The surface this nanobody covers is a patch of helices and connecting loops on an addiction module antidote protein of the HigA family, from Alphaproteobacteria. It mixes hydrophobic side chains with serines, acidic groups and exposed backbone. Every structure and binding effect here is computed rather than measured.

Target sequence: MPMKSPAHPGRLINSSLAELDLSVAQAAESLGVSRAQLHRVIAGDSALSPEMALRLEVVIGSTADHWLRIQAAYDTAQVRARAGEITRGLKRAVSRPQSQQRSA

Starting nanobody: QVQLQESGGGLVEAGGSLRLSCLGSGLKSKFAYRGWFRQAPGKEREFVASIQVIFGGTNYADSVKGRFTISRDNAKNTVYLQMSSLKPEDTAVYYCAGSRVGYPPVWGQGTQVTVSS

Structure prediction before any mutation:
Amino acid sequence: MPMKSPAHPGRLINSSLAELDLSVAQAAESLGVSRAQLHRVIAGDSALSPEMALRLEVVIGSTADHWLRIQAAYDTAQVRARAGEITRGLKRAVSRPQSQQRSA
Amino acid sequence: QVQLQESGGGLVEAGGSLRLSCLGSGLKSKFAYRGWFRQAPGKEREFVASIQVIFGGTNYADSVKGRFTISRDNAKNTVYLQMSSLKPEDTAVYYCAGSRVGYPPVWGQGTQVTVSS
């Protein structure tokens, strides 16, 4: 089974607001952020910052760490989709002792 | 308007168990947190347990950890408190509560729990 792409945490924010019967406007007010800022995170156009994660923990729930792990999983998946490009020419660091492996 | 109604209280012997229920009613009873508090005669109301409605994270007062379990059934808009290894000092009126974003907490009317012996 191929690994599913992790969703941006904005999707979980959006579904949480629906479960709490909150509009984005009401949620932004309670979170202490602008509606535009919250819309961008929900849409996946902006990363979920540590400050936003703590605000979400207080207002909606879960934990700040959980919110940040979702964002990190999303970011890592995006980067892995371009792994060939990003890791081209990289070599594993190999530390001592490797004197016996050397053949010239 | 939203209301919370506790049930399941009663008299139980020390070491026994009891399960409290808290039914939410009203179409706008979507809480971020639900919880239980208790008040013994002559004492202030104290926190017992809470649960995050969406995420299920729980928190307990030290005095009940390992003996009480809070749970929820979101489809039934109901929160439960399973109490085990009950002690006489658990005797109190137990209140359920709900926290809604942007509003004061909602409280139930309370249910009496009496632990004898």

Numbering runs sequentially along each chain, not by an antibody scheme. All mutations are in the nanobody, and each variant is built on and compared with the baseline, the best design so far.

Problem. Val53Arg in CDR2 and Arg100Ile in CDR3 replace two residues with no steady hold on the target. What is their joint effect on predicted binding?

Solution. Strongly positive, and this variant becomes the baseline. Arg53 lies against target Glu19 and Leu20, forming a salt bridge with Glu19, while Ile100 meets target Leu22. Nanobody Lys28 and Tyr33 gain hydrogen bonds to the backbone of target Asp21 and Val58, respectively, although nanobody Val101 leaves Leu22. Pairing charge with charge and hydrophobe with hydrophobe probably helps, but this comparison cannot divide the credit.

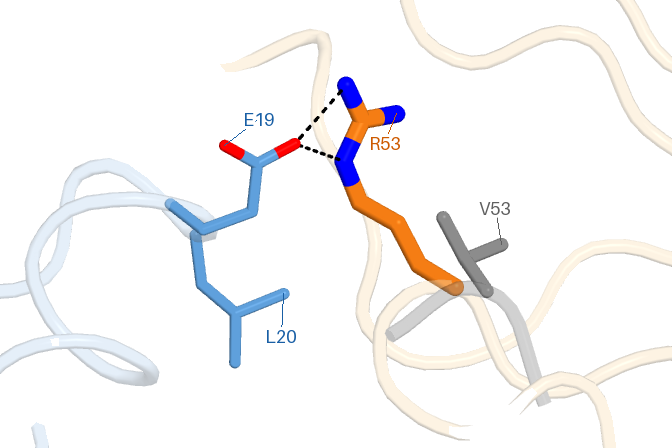
Val53Arg beside target Glu19 and Leu20, with the old side chain gray, the new one orange and target residues blue. Here and below, any dashes link polar atoms that lie close in one sampled model; only those that persist from model to model count as bonds in the text.

Problem. Arg53Val removes the residue bridging to target Glu19. Val101Gly, in CDR3, replaces one that rests on target Val58 and Val59 and bonds through its backbone to Ser30. Would this variant lose grip in the model?

Solution. Yes, its predicted grip loosens. Val53 finds no lasting partner, and Gly101 only grazes target Ser30 and Val59. Either loss could be responsible.

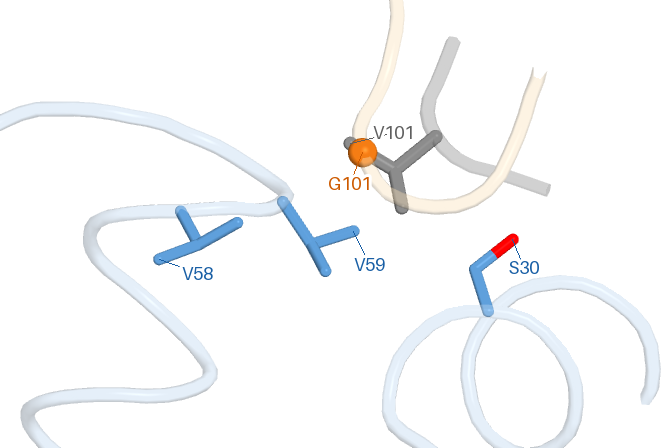
Val101Gly with target Ser30, Val58 and Val59.

Problem. Ala32, in CDR1, sits against target Leu20. Does Ala32Phe make the nanobody a weaker predicted binder?

Solution. Yes, much weaker. No reliable binding arrangement emerges, so there are no new contacts to read. The ring may be too bulky for this spot.

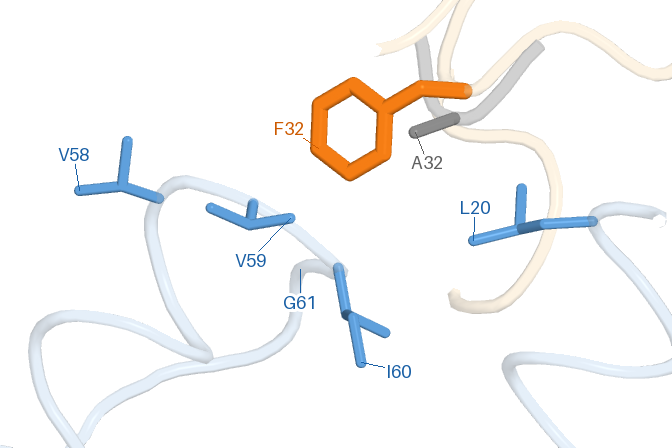
Ala32Phe near target Leu20 and Val58 through Gly61.

Problem. Gln52, in CDR2, touches target Gly61 and hydrogen-bonds to the backbone of Ser62. Does Gln52Glu outperform the baseline at predicted binding?

Solution. Yes, it outperforms, and Glu52 joins Arg53 and Ile100 in the baseline. It keeps both contacts, while nanobody Phe55 now also reaches target His66. A carboxylate may accept a backbone hydrogen bond better than an amide does, though the nearly unchanged contacts leave the cause uncertain.

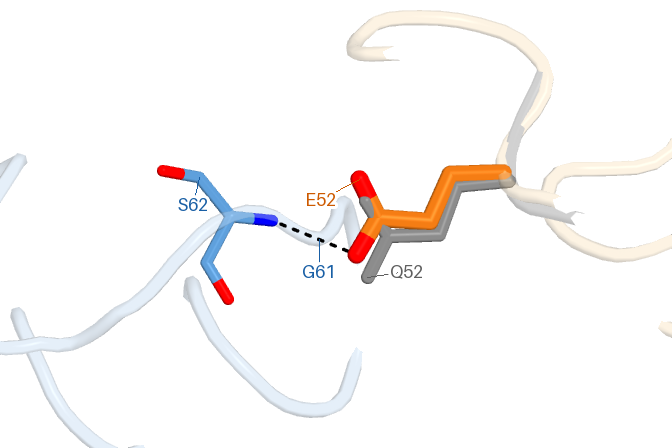
Gln52Glu at target Gly61 and Ser62.

Problem. Ala32Phe is combined with Tyr33Lys in CDR1. Ala32 touches target Leu20, while Tyr33 lies on target Val58 and hydrogen-bonds to the backbone of Glu57 and Val58. What is the effect on computed binding?

Solution. Strongly negative. Phe32 does touch target Leu20 here, but Lys33 holds nothing steadily, and nanobody Lys28, Arg53 and Ile54 each lose a contact. Ala32Phe is already costly alone, so the lysine's share is unknown.

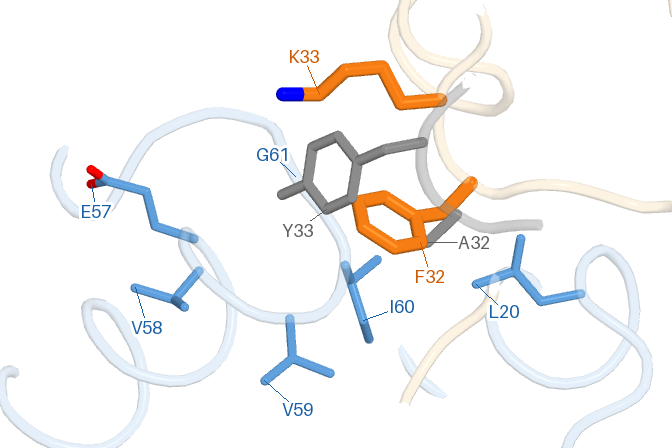
Tyr33Lys and Ala32Phe with target Leu20 and Glu57 through Gly61.

Problem. Phe55, in CDR2, nestles among target Leu12, Ile60, Gly61, Ser62, His66 and Trp67. Would Phe55Asp be expected to lose grip?

Solution. Yes, its predicted grip loosens greatly, and the complex cannot be modelled with confidence. Aspartate probably fills too little of this largely hydrophobic site, and burying its charge would add a penalty.

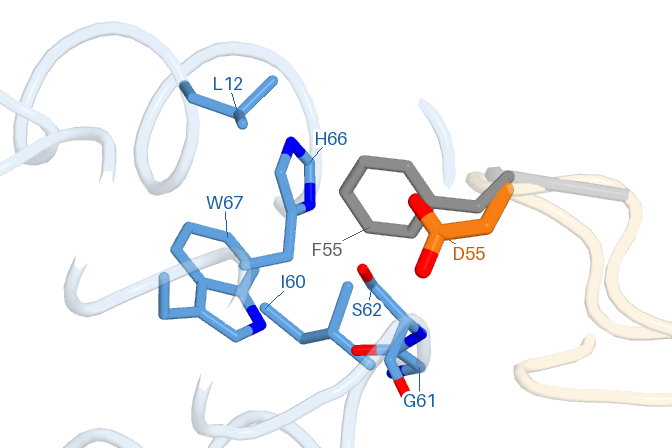
Phe55Asp, laid onto the earlier design's pose, among target Leu12, Ile60, His66 and Trp67.

Problem. Phe55Leu puts a branched aliphatic group where the ring meets target Leu12, Ile60 and Trp67. Is the result a weaker binder in the calculation?

Solution. Yes, a far weaker predicted binder, with no trustworthy placement on the target. Leucine is nonpolar too, so hydrophobicity alone seems insufficient. The ring's size or flatness may matter.

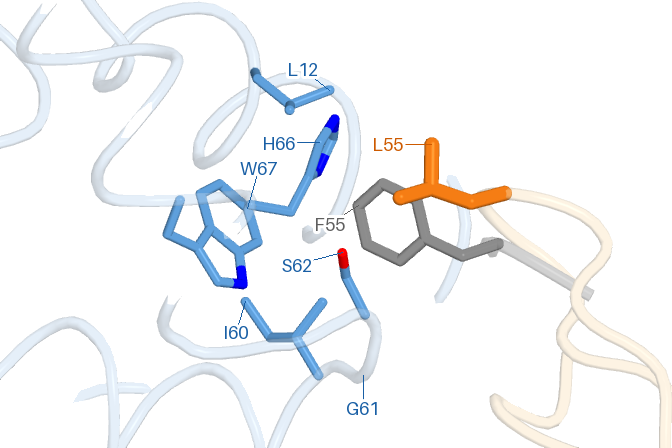
Phe55Leu among target Leu12, Ile60, His66 and Trp67.

Problem. Arg53Val, now on its own, replaces the arginine that lies along target Glu19 and Leu20. Does it beat the baseline at modelled binding?

Solution. No, it underperforms. Val53 touches target Leu20 but cannot form the salt bridge, and nanobody Lys28 and Ala32 lose their holds on target Asp21 and Leu20. This isolates a contribution from Arg53, probably through charge pairing and support of neighboring contacts.

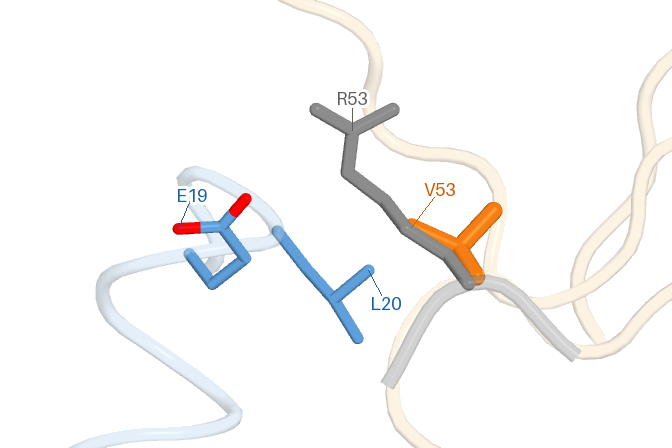
Arg53Val beside target Glu19 and Leu20.

Problem. Ala32Gly removes the methyl group from the residue resting on target Leu20. What does that do to predicted binding?

Solution. The effect is strongly negative. Gly32 hardly reaches target Leu20, and nanobody Ile100 comes away from target Leu22. With phenylalanine also costly, the space seems sized for a methyl, and glycine may additionally make the loop too flexible.

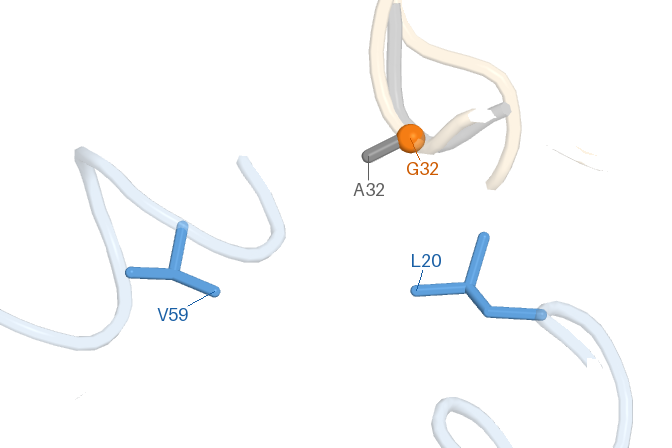
Ala32Gly near target Leu20 and Val59.

Problem. Tyr33Leu replaces the residue that covers target Val58 and bonds to the backbone there and at Glu57. Would the modelled grip slip?

Solution. Yes, it is predicted to loosen. Leu33 makes no lasting contact, and a new hydrogen bond from nanobody Lys28 to target Gln26 does not make up the difference. Leucine presumably lacks both the reach and the hydroxyl that suit tyrosine to this stretch of backbone.

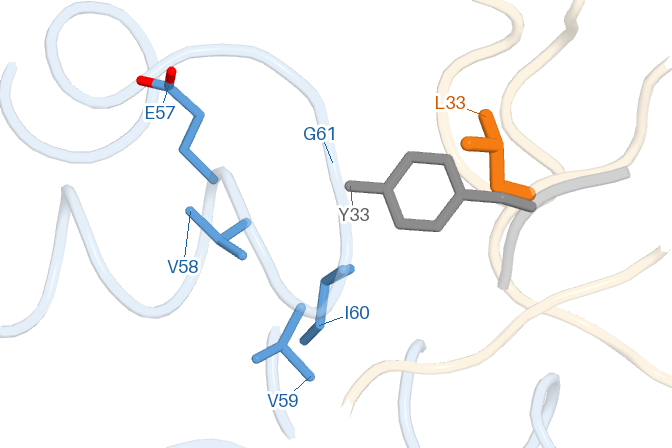
Tyr33Leu facing target Glu57 through Gly61.

Problem. Phe55Met offers a long, flexible side chain in place of the ring lying against target Leu12, Ile60 and Trp67. Does this weaken predicted binding?

Solution. Yes, greatly, and the model settles on no convincing complex. Methionine can adapt to many hydrophobic sites, so the result suggests that this one prefers a broad, rigid face.

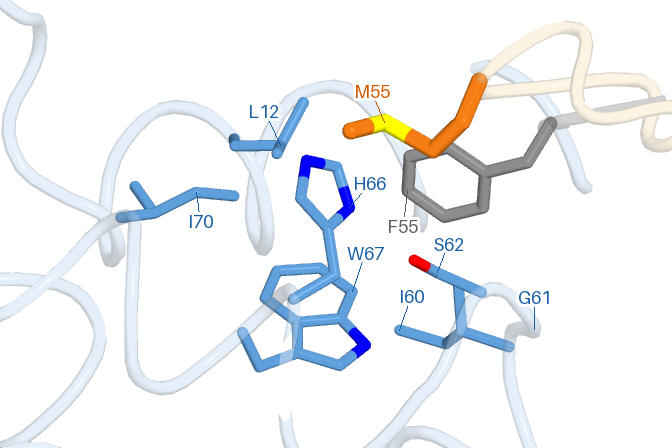
Phe55Met among target Leu12, Ile60, His66, Trp67 and Ile70.

Problem. Val101 lies against target Val58 and Val59, with a backbone hydrogen bond to Ser30. Does Val101Ser outperform the baseline in the prediction?

Solution. No, it underperforms by a wide margin. Ser101 keeps the hydrogen bond and touches target Val59, but both it and nanobody Tyr33 lose their packing on target Val58. The two target valines probably favor a nonpolar partner. The contacts do not explain why the earlier double mutation containing Gly101 costs less against its own baseline.

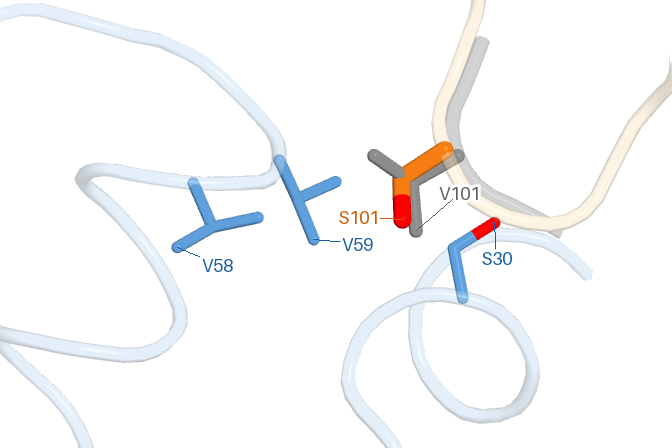
Val101Ser with target Ser30, Val58 and Val59.

Problem. Arg53Asn puts a short, neutral amide in place of the arginine touching target Glu19 and Leu20. How does computed binding respond?

Solution. Very negatively. Asn53 only brushes those residues, and nanobody Lys28, Ala32 and Tyr33 each lose an interaction. Polarity apparently cannot replace arginine's length and charge.

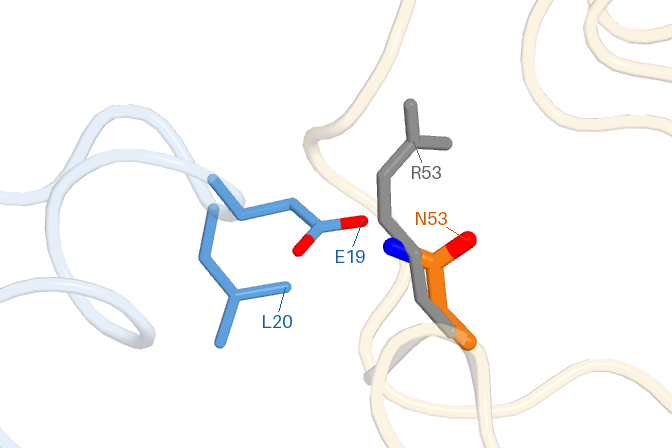
Arg53Asn beside target Glu19 and Leu20.

Problem. Tyr33Ile places a beta-branched residue where tyrosine engages target Glu57 and Val58. Would this variant be expected to lose its hold?

Solution. Yes, its predicted hold loosens sharply. Ile33 has no stable partner and the nanobody shifts on the target. Nanobody Ile54 leaves target Ser16 and Ile60, and Ile100 leaves target Leu22. Like leucine, isoleucine cannot supply tyrosine's hydrogen bonds, and the shift may explain the greater cost.

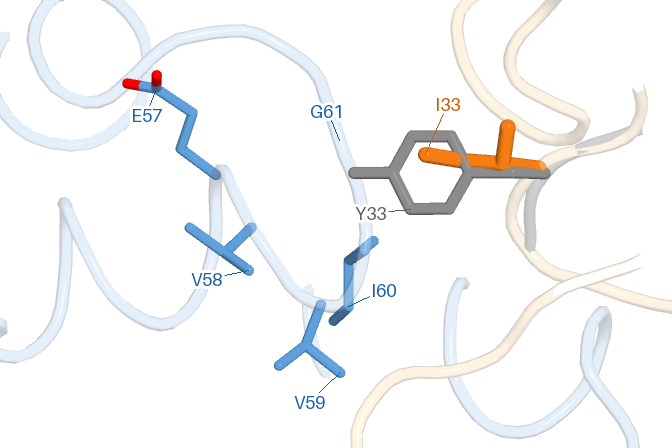
Tyr33Ile facing target Glu57 through Gly61.

Problem. Phe55Ile brings that same branched side chain to the ring's site by target Leu12, Ile60 and Trp67. Is this a weaker binder in the model?

Solution. Yes, much weaker by prediction, with no dependable position on the target. Aspartate, leucine, methionine and isoleucine all fare alike, which points to a need for aromatic shape.

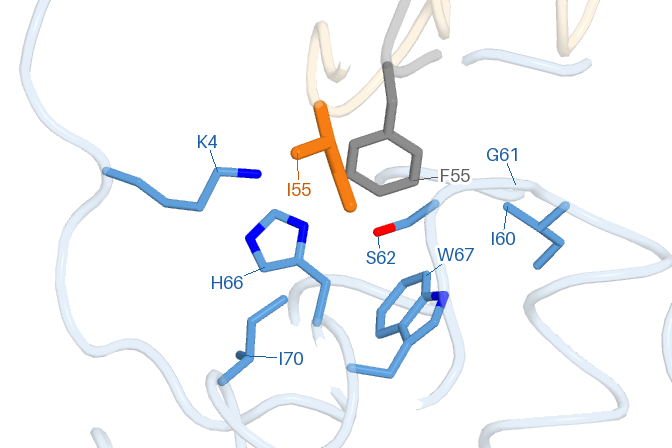
Phe55Ile among target Lys4, Ile60, His66, Trp67 and Ile70.

Problem. Arg53Lys exchanges one basic residue for another where arginine pairs with target Glu19 and rests on Leu20. Does it surpass the baseline at predicted binding?

Solution. No, it falls far short. Lys53 touches both residues but forms no salt bridge, and nanobody Lys28, Tyr33 and Ile54 each lose a contact. Arginine's longer reach and forked guanidinium group probably matter beyond charge alone. Why lysine and asparagine cost more than valine is not clear from the contacts.

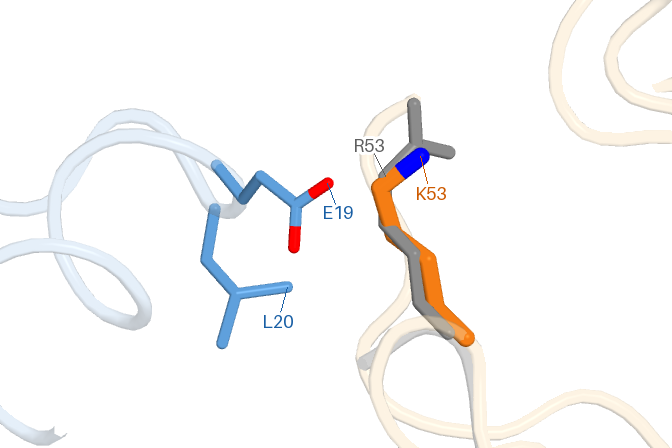
Arg53Lys beside target Glu19 and Leu20.

Problem. Ile100Leu moves the branch point of the side chain that meets target Leu22. What is the effect on predicted binding?

Solution. Neutral, so the baseline keeps Ile100. Leu100 also rests on target Leu22, suggesting that this contact tolerates either hydrophobic shape.

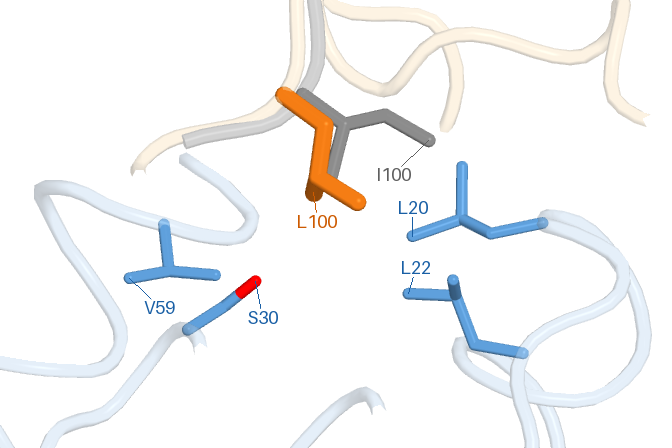
Ile100Leu near target Leu20, Leu22, Ser30 and Val59.

The best design overall carries Gln52Glu, Val53Arg and Arg100Ile. It is predicted to bind far better than the starting nanobody, with a confidently modelled interface.

Final nanobody: QVQLQESGGGLVEAGGSLRLSCLGSGLKSKFAYRGWFRQAPGKEREFVASIERIFGGTNYADSVKGRFTISRDNAKNTVYLQMSSLKPEDTAVYYCAGSIVGYPPVWGQGTQVTVSS

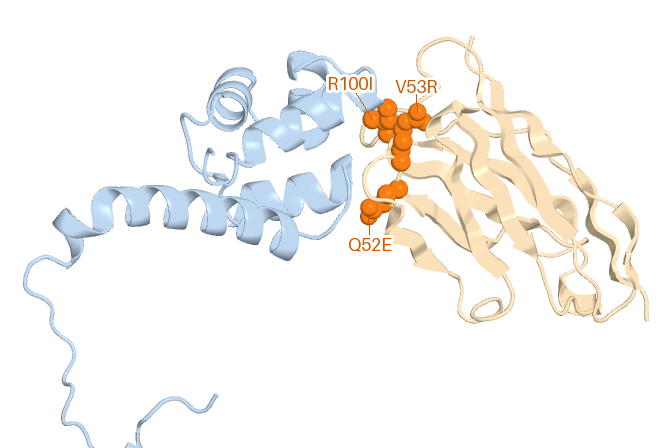
The whole final complex, with the target pale blue, the nanobody pale orange and the side chains that differ from the start as orange spheres.

For this target, the predictions favor a CDR2 with phenylalanine at 55, filling the site around target Leu12, Ile60, His66 and Trp67, and arginine at 53, pairing with target Glu19. They prefer glutamate to glutamine at 52, beside the backbone of target Ser62. Nanobody Ile54 also packs into the interface, though no variant tests it.

In CDR1, they favor a small alanine at 32 against target Leu20 and tyrosine at 33 to bond with the backbone of target Glu57 and Val58. In CDR3, they favor isoleucine or leucine at 100 for target Leu22, and valine at 101 for target Val58 and Val59.

The predictions argue against nonaromatic residues at 55, aliphatic ones at 33, a ring or glycine at 32, serine at 101 and every tested replacement for Arg53, including lysine.